A helical minibinder against a GIN domain protein

Our target is a putative auto-transporter adhesin head GIN domain-containing protein. The site is made mostly of loops, with exposed leucines on one side, a stretch rich in glycine and serine on the other, and several acidic side chains among them.

Here is the target sequence: MNYKLVVLLLIAQLGFSQAKITKNVGDFTIVKAFDKISVQLVQGTETKVELSGDRSDEVELVNKNGELKIRMPLDKLLKGEEITAIVYFKRIDAVEASEGAYVSSPEVFESIEFSINAKEGAEIKLSLDVKKATIKASSGGMVRVTGKAHNQDIVVSSGGIVKASALEGEQTVVAVNAGGEADVTATELVEAKTRAGGTITIYGNPRQINQKTVAGGTIRQHNLDKNSK

And here is the starting binder, 88 residues long: SSRRRRRLRREFRKLRELLPEFIEEARRLMRDAARAARRARRASGPRGRRRRREERRKLMREIYVFRARFRRYLEYARKLMAEARQAQ

Modelled complex:
């Protein structure tokens, strides 16, 4: 089967069979996505959500205290995987995804602090230009992040994956608990810890690395391990 | 009240209709796991082993998603049962 032909057919069907539904959602600074819904974050002058895809009229948009949740109602739990949401934001500083949701953005997010949390098989792909990034991946969640973050706090657990080798910065604290993978880059300091397995790969040849392994795991430097025989 | 009981009957019907969909998803995941295991036993060379590790990782992610969605299904069921108990 030719995957490119299948992708083209899927795109054509989405464009033909999908009417867009637009809903104003009020101001928010936190986005949470659920139920395998695909979310694209786009900066704009209004805070609204454009929904498309089969069953998109059943999506529940809840904004409470600046926290926008995008999910299926409890009686429609298995119906989110053909839904795409374009979320227009003014300023956000936190993104969470759970239950296989996918969140991406063409934007570079600028703020003092930015938080990313991928849980339960979800995936988040973002570009940052921030002072501090707090990144979590758990239960098979994946975070792929690029850009700049001077200080980085990264926690991976239960088979999560954080790919942050292209997130440039000076200081990183990274922990991998109960398996998983973290790729990080820093120029000055990395504090790295594994507990009960997992792998941390360090890029950028930082001036100082403090590392600790508790009950297993691997902490290594990219390109420096080749000559350790 | 009669209106509350009628609503609860509709919600329990929805709960019952969702269960076969979860069962079918679970069966699909079991078939995919068996298929992945067979391919892992036949894998050879570094490229083959790398491809099988990637397959296993994707399958585990699907299992995490299924567990999370089934947890919400159980939450829905629990809430309906509590409401039914209060309505007598």
């Amino acid at each position: 089967m030719n995957y490119k032909l299948v992708v083209l057919l899927l795109i054509a069907q989405l464009g033909f069979s999908q009417a867009k539904i637009t809903k104003n959602v009020g101001d928010f600074t936190i986005v949470k996505a659920f139920d395998k819904i695909s979310v694209q974050l786009v900066q704009g002058t209004e805070t609204k959500v454009e929904l498309s895809g089969d069953r998109s009229d059943e999506v529940e948009l809840v904004n409470k205290n600046g926290e926008l949740k995008i999910r299926m109602p409890l009686d429609k739990l298995l119906k989110g995987e053909e839904i795409t949401a374009i979320v227009y934001f003014k300023r956000i500083d936190a993104v969470e995804a759970s239950e296989g949701a996918y969140v991406s953005s063409p934007e570079v997010f600028e703020s003092i602090e930015f938080s990313i949390n991928a849980k339960e098989g979800a995936e988040i792909k973002l570009s940052l230009d921030v002072k501090k990034a707090t990144i979590k991946a758990s239960s098979g969640g994946m975070v792929r992040v690029t850009g700049k973050a001077h200080n980085q706090d990264i926690v991976v657990s239960s088979g999560g994956i954080v790919k942050a080798s292209a997130l440039e910065g000076e200081q990183t604290v990274v922990a991998v608990n109960a398996g998983g993978e973290a790729d990080v880059t820093a120029t000055e300091l990395v504090e790295a810890k594994t507990r009960a397995g997992g792998t941390i790969t360090i890029y950028g040849n930082p001036r100082q690395i403090n590392q600790k392994t508790v009950a297993g795991g691997t902490i290594r430097q990219h390109n420096l391990d080749k000559n350790s025989k | 009240s009669s209106r509350r009981r009628r609503r609860l009957r509709r919600e329990f019907r929805k709960l019952r209709e969702l269960l076969p969909e979860f069962i079918e998803e679970a069966r699909r995941l079991m078939r995919d796991a068996a298929r992945a295991a067979r391919r892992a036993r036949r894998a050879s060379g570094p490229r083959g082993r790398r491809r099988r590790r990637e397959e296993r990782r994707k399958l585990m992610r699907e299992i995490y998603v299924f567990r999370a969605r089934f947890r919400r299904y159980l939450e829905y069921a629990r809430k309906l049962m509590a409401e039914a108990r209060q309505a007598q």

All the structures and binding effects that follow are computed, and none has been measured.

The binder's first helix lies against the target loop running from Leu74 to Lys79. Its second helix spans the site, bringing Arg72 to the target's Asp35 and Glu99, and Tyr64 to the target's Ser139 and Gly140. We build each mutant from the best design so far, the incumbent, and compare the two.

We begin with methionine in place of Lys14, leucine in place of Arg61 and lysine in place of Arg69. Predicted binding is weaker. Met14 still touches the target's Asp75 but cannot form the old salt bridge, and Leu61 shifts from target Gly121 to Gly140. Lys69 keeps a hydrogen bond to the backbone of target Leu77 while losing the bridge to Glu81. The lost charge pairs may explain the decline.

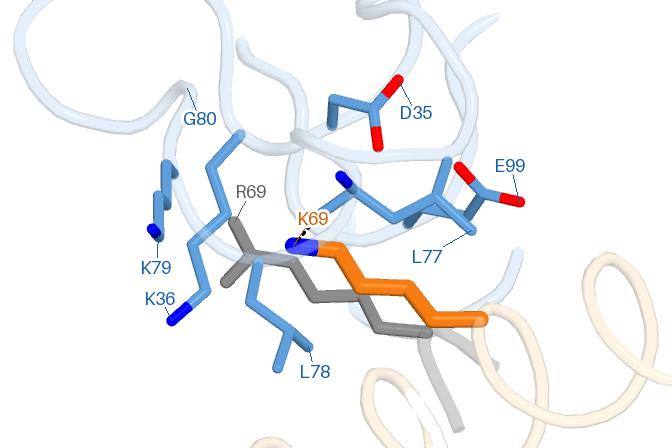
Lysine (orange) in place of Arg69 (gray), with target residues including Lys36, Leu77 and Leu78 in blue. In every panel, a dashed line is a polar contact in that particular model; the text counts only contacts that most of the models share.

Next come methionine in place of Phe22, alanine in place of Arg61 and isoleucine in place of Arg69, and predicted binding is essentially unchanged. Ala61 only grazes the target. Ile69 gives up arginine's polar bonds, but both it and Met22 rest against the target's Leu77 and Leu78, so hydrophobic contact may make up the difference.

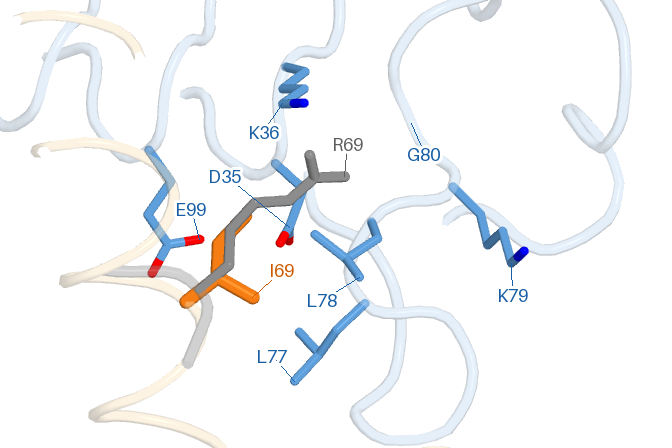
Isoleucine in place of Arg69, beside target Lys36, Leu77 and Leu78.

With isoleucine in place of Leu18, serine in place of Glu21 and methionine in place of Arg57, the mutant scores about level with the incumbent. Salt bridges to the target's Lys79 and Glu181 disappear, while contacts with its Asp75 and Ile161 survive. Those two bridges appear dispensable here.

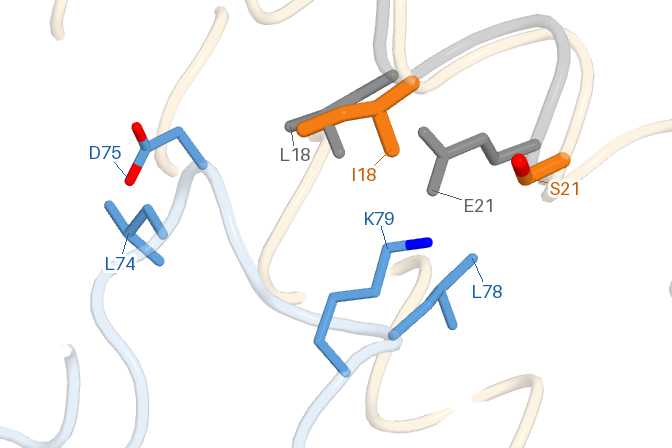
Isoleucine in place of Leu18 and serine in place of Glu21, near target Asp75, Leu78 and Lys79.

Now take lysine in place of Leu18, phenylalanine in place of Tyr64 and leucine in place of Ala68. The combination is predicted to be severely damaging, and the binder cannot be placed reliably. Phenylalanine lacks the hydroxyl that could bond to the backbone of target Ser158, and leucine may crowd target Glu120 where alanine fits. Both ideas are inferences from the incumbent's structure.

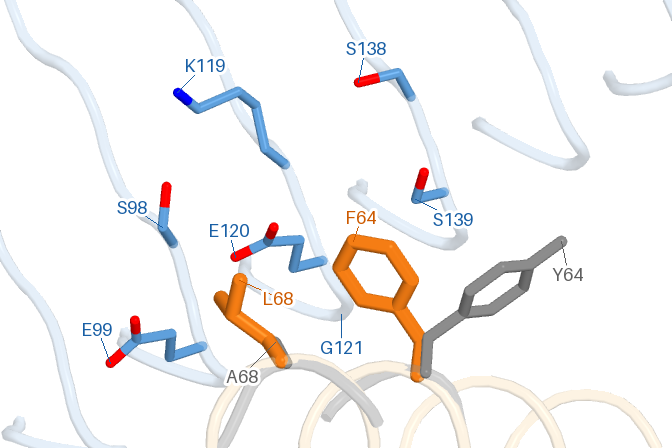
Phenylalanine in place of Tyr64 and leucine in place of Ala68, overlaid on the incumbent's pose near target Glu99, Glu120 and Ser139.

Methionine in place of Phe22, histidine in place of Tyr64 and isoleucine in place of Arg69 are together predicted to be tolerated, with no real gain. Met22 and Ile69 again meet the target's leucines. His64 stays against target Ser139 and Gly140 without the hydrogen bond to Ser158, so losing that bond alone is unlikely to explain the previous result.

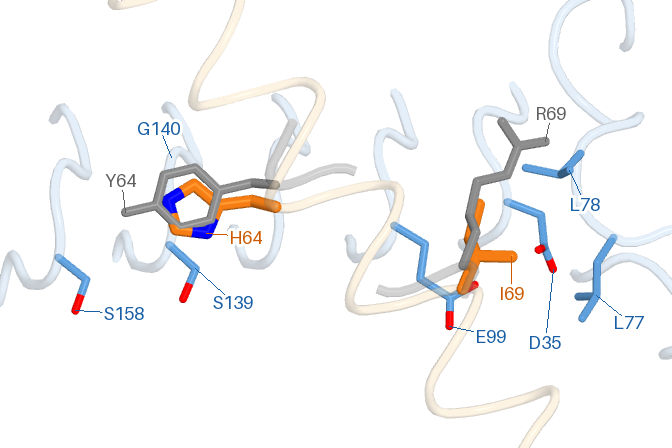
Isoleucine in place of Arg69 and histidine in place of Tyr64, with target Leu77, Leu78, Ser139 and Gly140.

Still working from the starting design, we have methionine in place of Leu15, lysine in place of Arg53 and methionine in place of Arg69. Predicted binding is improved. Position 15 has no steady target contact before or after, and Lys53 just brushes target Glu181. Met69 settles among the target's Asp35, Lys36, Leu77 and Glu99, and removes a positive charge from beside Lys36. That makes it the likeliest contributor, though its effect is not isolated. All three mutations carry forward.

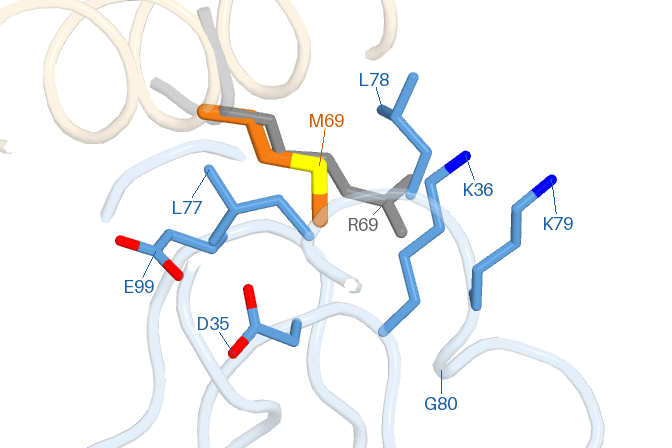
Methionine in place of Arg69, among target Asp35, Lys36, Leu77 and Glu99.

On this incumbent, aspartate in place of Glu21, proline in place of Ala68 and histidine in place of Tyr73 give much weaker predicted binding. There is no dependable complex to inspect. Ala68 sits within the second helix, against target Glu120, and proline there could distort the helix that supplies most of the interface.

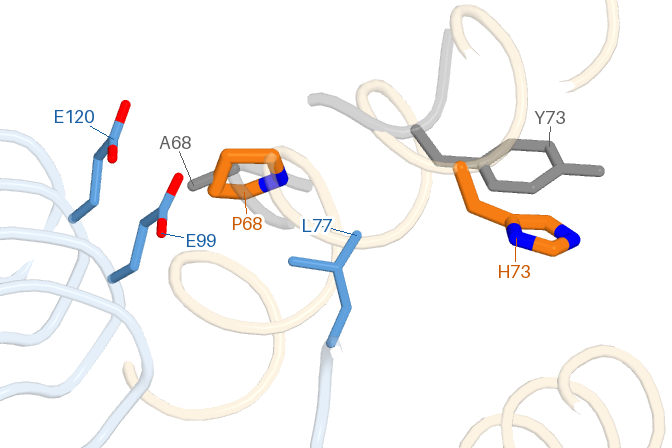
Proline in place of Ala68 and histidine in place of Tyr73, near target Leu77, Glu99 and Glu120.

Another mutant has glutamine in place of Arg57, tryptophan in place of Tyr64 and methionine in place of Ala68. It scores far below the incumbent, and its position on the target is uncertain. Tyr64 and Ala68 already lie against the target's Ser139 and Glu120 respectively, so larger side chains may not fit. Glutamine also lacks the charge that pairs with target Glu181.

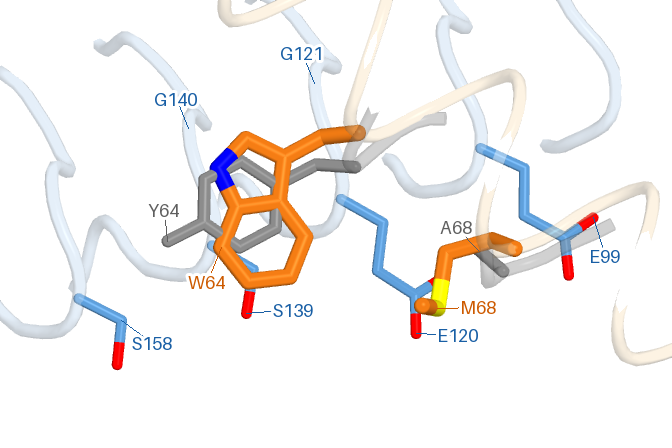
Tryptophan in place of Tyr64 and methionine in place of Ala68, near target Glu120, Ser139, Gly140 and Ser158.

What about proline in place of Glu21, alanine in place of Arg61 and phenylalanine in place of Arg72? Predicted binding is sharply reduced, and no trustworthy arrangement emerges. Phenylalanine cannot reproduce arginine's salt bridges to target Asp35 and Glu99, and proline may disrupt the first helix. Either could be responsible.

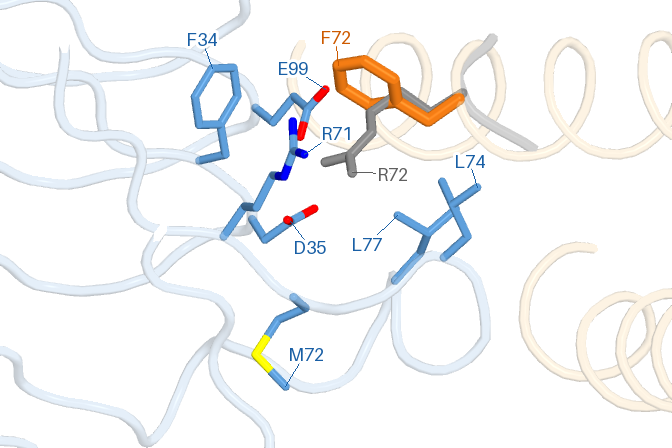
Phenylalanine in place of Arg72, overlaid on the incumbent's pose near target Asp35, Leu74, Leu77 and Glu99.

With lysine in place of Glu21, lysine in place of Arg61 and leucine in place of Arg72, predicted binding is weaker. Lys61 preserves the contact with target Gly121, but Lys21 loses the bridge to target Lys79. Leu72 touches the target's Leu74, Leu77 and Glu99 while forfeiting the bridges to Asp35 and Glu99. Since an earlier mutant tolerates losing the Lys79 bridge, suspicion falls mainly on position 72.

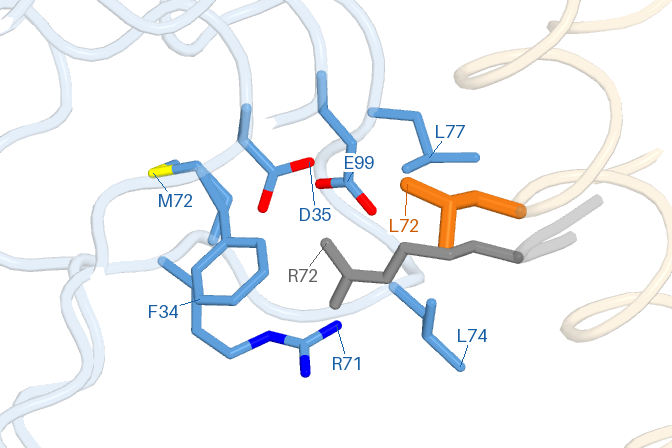
Leucine in place of Arg72, with target Asp35, Leu74, Leu77 and Glu99.

Leucine in place of Arg61, paired with glutamine in place of Met69, is predicted to be strongly damaging. Gln69 makes a hydrogen bond to target Asp35 but lets go of Lys36 and Leu77. Leu61 again moves to target Gly140, and the binder's Val65 loses touch with target Gly100 and Gly121. A new polar bond apparently does not repay the looser fit.

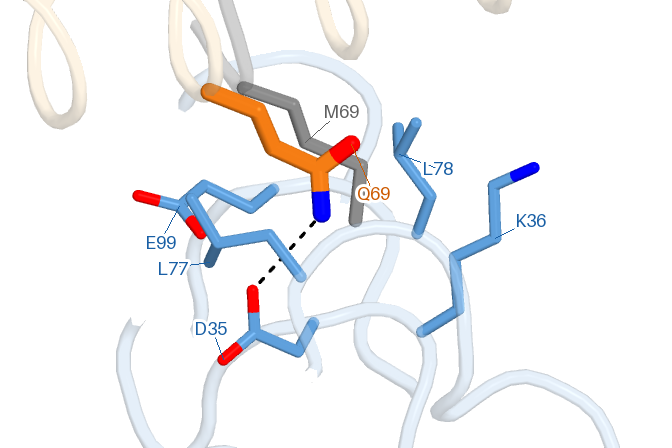
Glutamine in place of Met69, beside target Asp35, Lys36, Leu77 and Glu99.

Then we have alanine in place of Arg61 and alanine in place of Val65. This mutant scores above the incumbent. Ala61 still meets target Gly121, while Ala65 keeps only the contact with target Glu99. Elsewhere, the binder's Glu25 gains a salt bridge to target Lys36 and its Arg57 reaches target Met142, although its Lys14 loses the bridge to target Asp75. Smaller side chains may let the helix seat better against the glycine-rich loops. Both alanines carry forward.

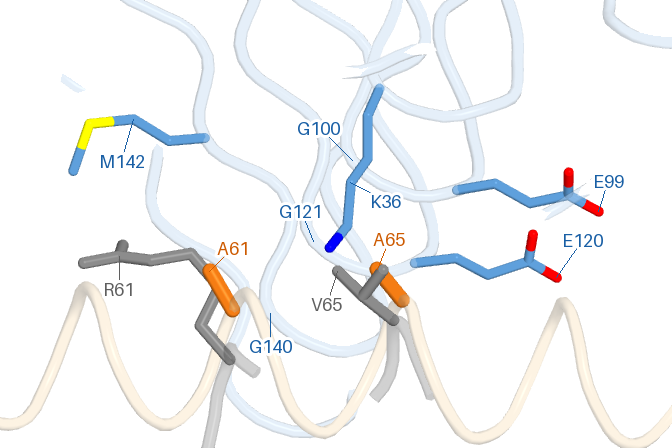
Alanines in place of Val65 and Arg61, facing target Glu99, Gly100 and Gly121.

From there, leucine in place of Ala61, glutamate in place of Arg72 and aspartate in place of Tyr76 greatly reduce predicted binding, leaving no reliable bound structure. Glu72 would face the target's Asp35 and Glu99, probably turning attraction into repulsion. Asp76 would put a charge where an aromatic ring meets target Leu74.

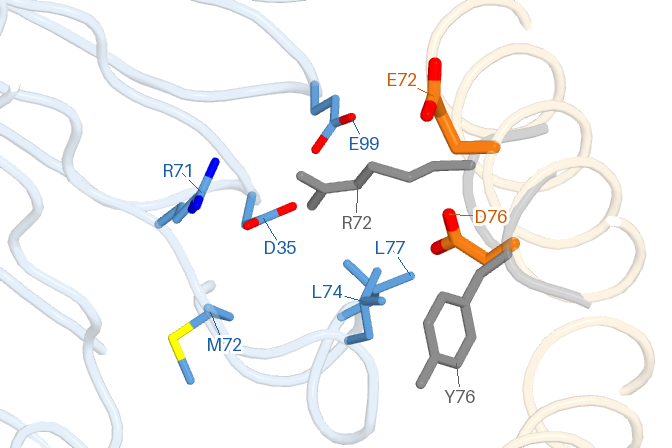
Glutamate in place of Arg72 and aspartate in place of Tyr76, overlaid on the incumbent's pose near target Asp35, Leu74 and Glu99.

Consider valine in place of Leu18, arginine in place of Lys58 and valine in place of Ala77. Predicted binding is stronger. Val18 touches target Asp75 as leucine does, and positions 58 and 77 remain without steady target contact. The binder's Met15, Ala68 and Met69 gain contacts with target Asp75, Glu99 and Leu77 respectively. The helices may have settled a little differently, but the contacts do not tell us which mutation is responsible. All three join the incumbent.

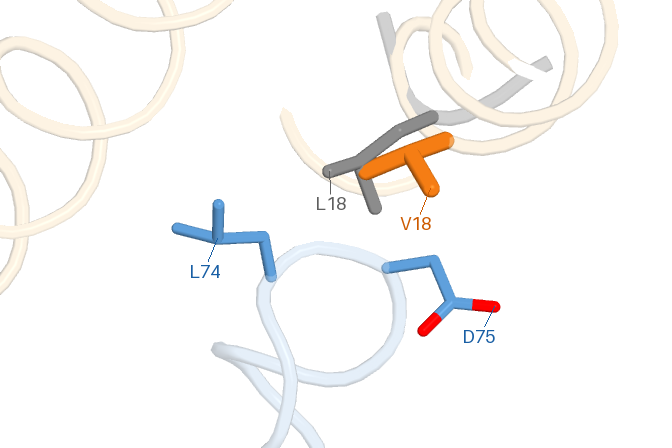
Valine in place of Leu18, next to target Leu74 and Asp75.

A mutant with tryptophan in place of Lys14 and glycine in place of Met69 scores far below the incumbent, and its binding mode is unresolved. Glycine removes a side chain that reaches the target's Lys36, Leu77, Leu78 and Glu99, and it tends to destabilize helices. Tryptophan may also be too bulky beside target Asp75.

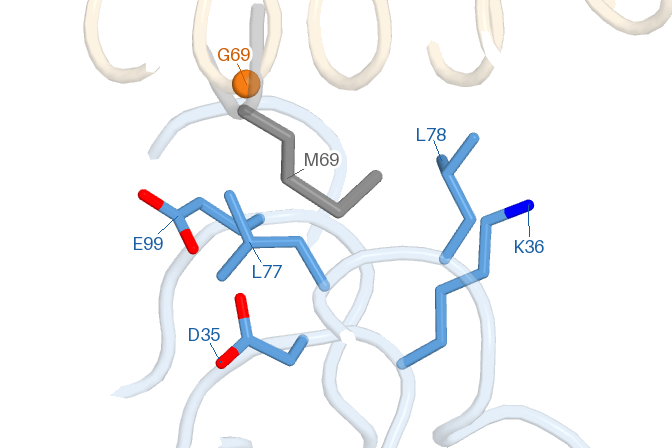
Glycine in place of Met69, overlaid on the incumbent's pose near target Lys36, Leu77, Leu78 and Glu99.

The best design overall therefore carries Met15, Val18, Lys53, Arg58, Ala61, Ala65, Met69 and Val77. Its predicted binding is far stronger than that of the starting design, and its interface is modelled with confidence.

Here is its sequence: SSRRRRRLRREFRKMREVLPEFIEEARRLMRDAARAARRARRASGPRGRRRRKEERRRLMAEIYAFRAMFRRYLEYVRKLMAEARQAQ

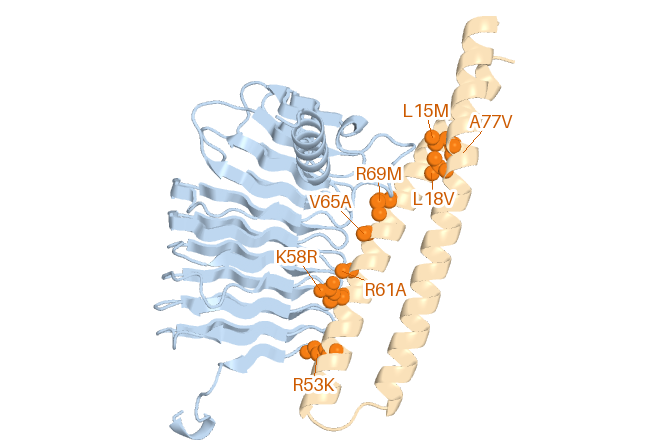
The whole final complex, with the target pale blue, the binder pale orange and side chains that differ from the start as orange spheres.

So what does this target want? Because the mutations come in groups, our lessons about single positions are inferences. The predictions favor an interface carried by the binder's second helix, with arginine at 72 pairing with target Asp35 and Glu99, and a flexible hydrophobic methionine at 69 reaching target Lys36, Leu77 and Leu78. They favor alanines at 61, 65 and 68, where the helix passes close to the target's loops, and a ring such as tyrosine at 64 against target Ser139 and Gly140. Around this core, the binder's Glu25, Lys53 and Arg71 form salt bridges, its Phe22 and Tyr76 cover target leucines, and its residues 14, 15 and 18 gather around target Asp75.

The predictions disfavor mutants that replace Arg72, enlarge Ala68, put leucine at 61, put glutamine or glycine at 69, or bring proline into either helix. They reward a binder that stays small opposite the glycine-rich loops, hydrophobic opposite the leucines, and positively charged opposite the target's Asp35 and Glu99.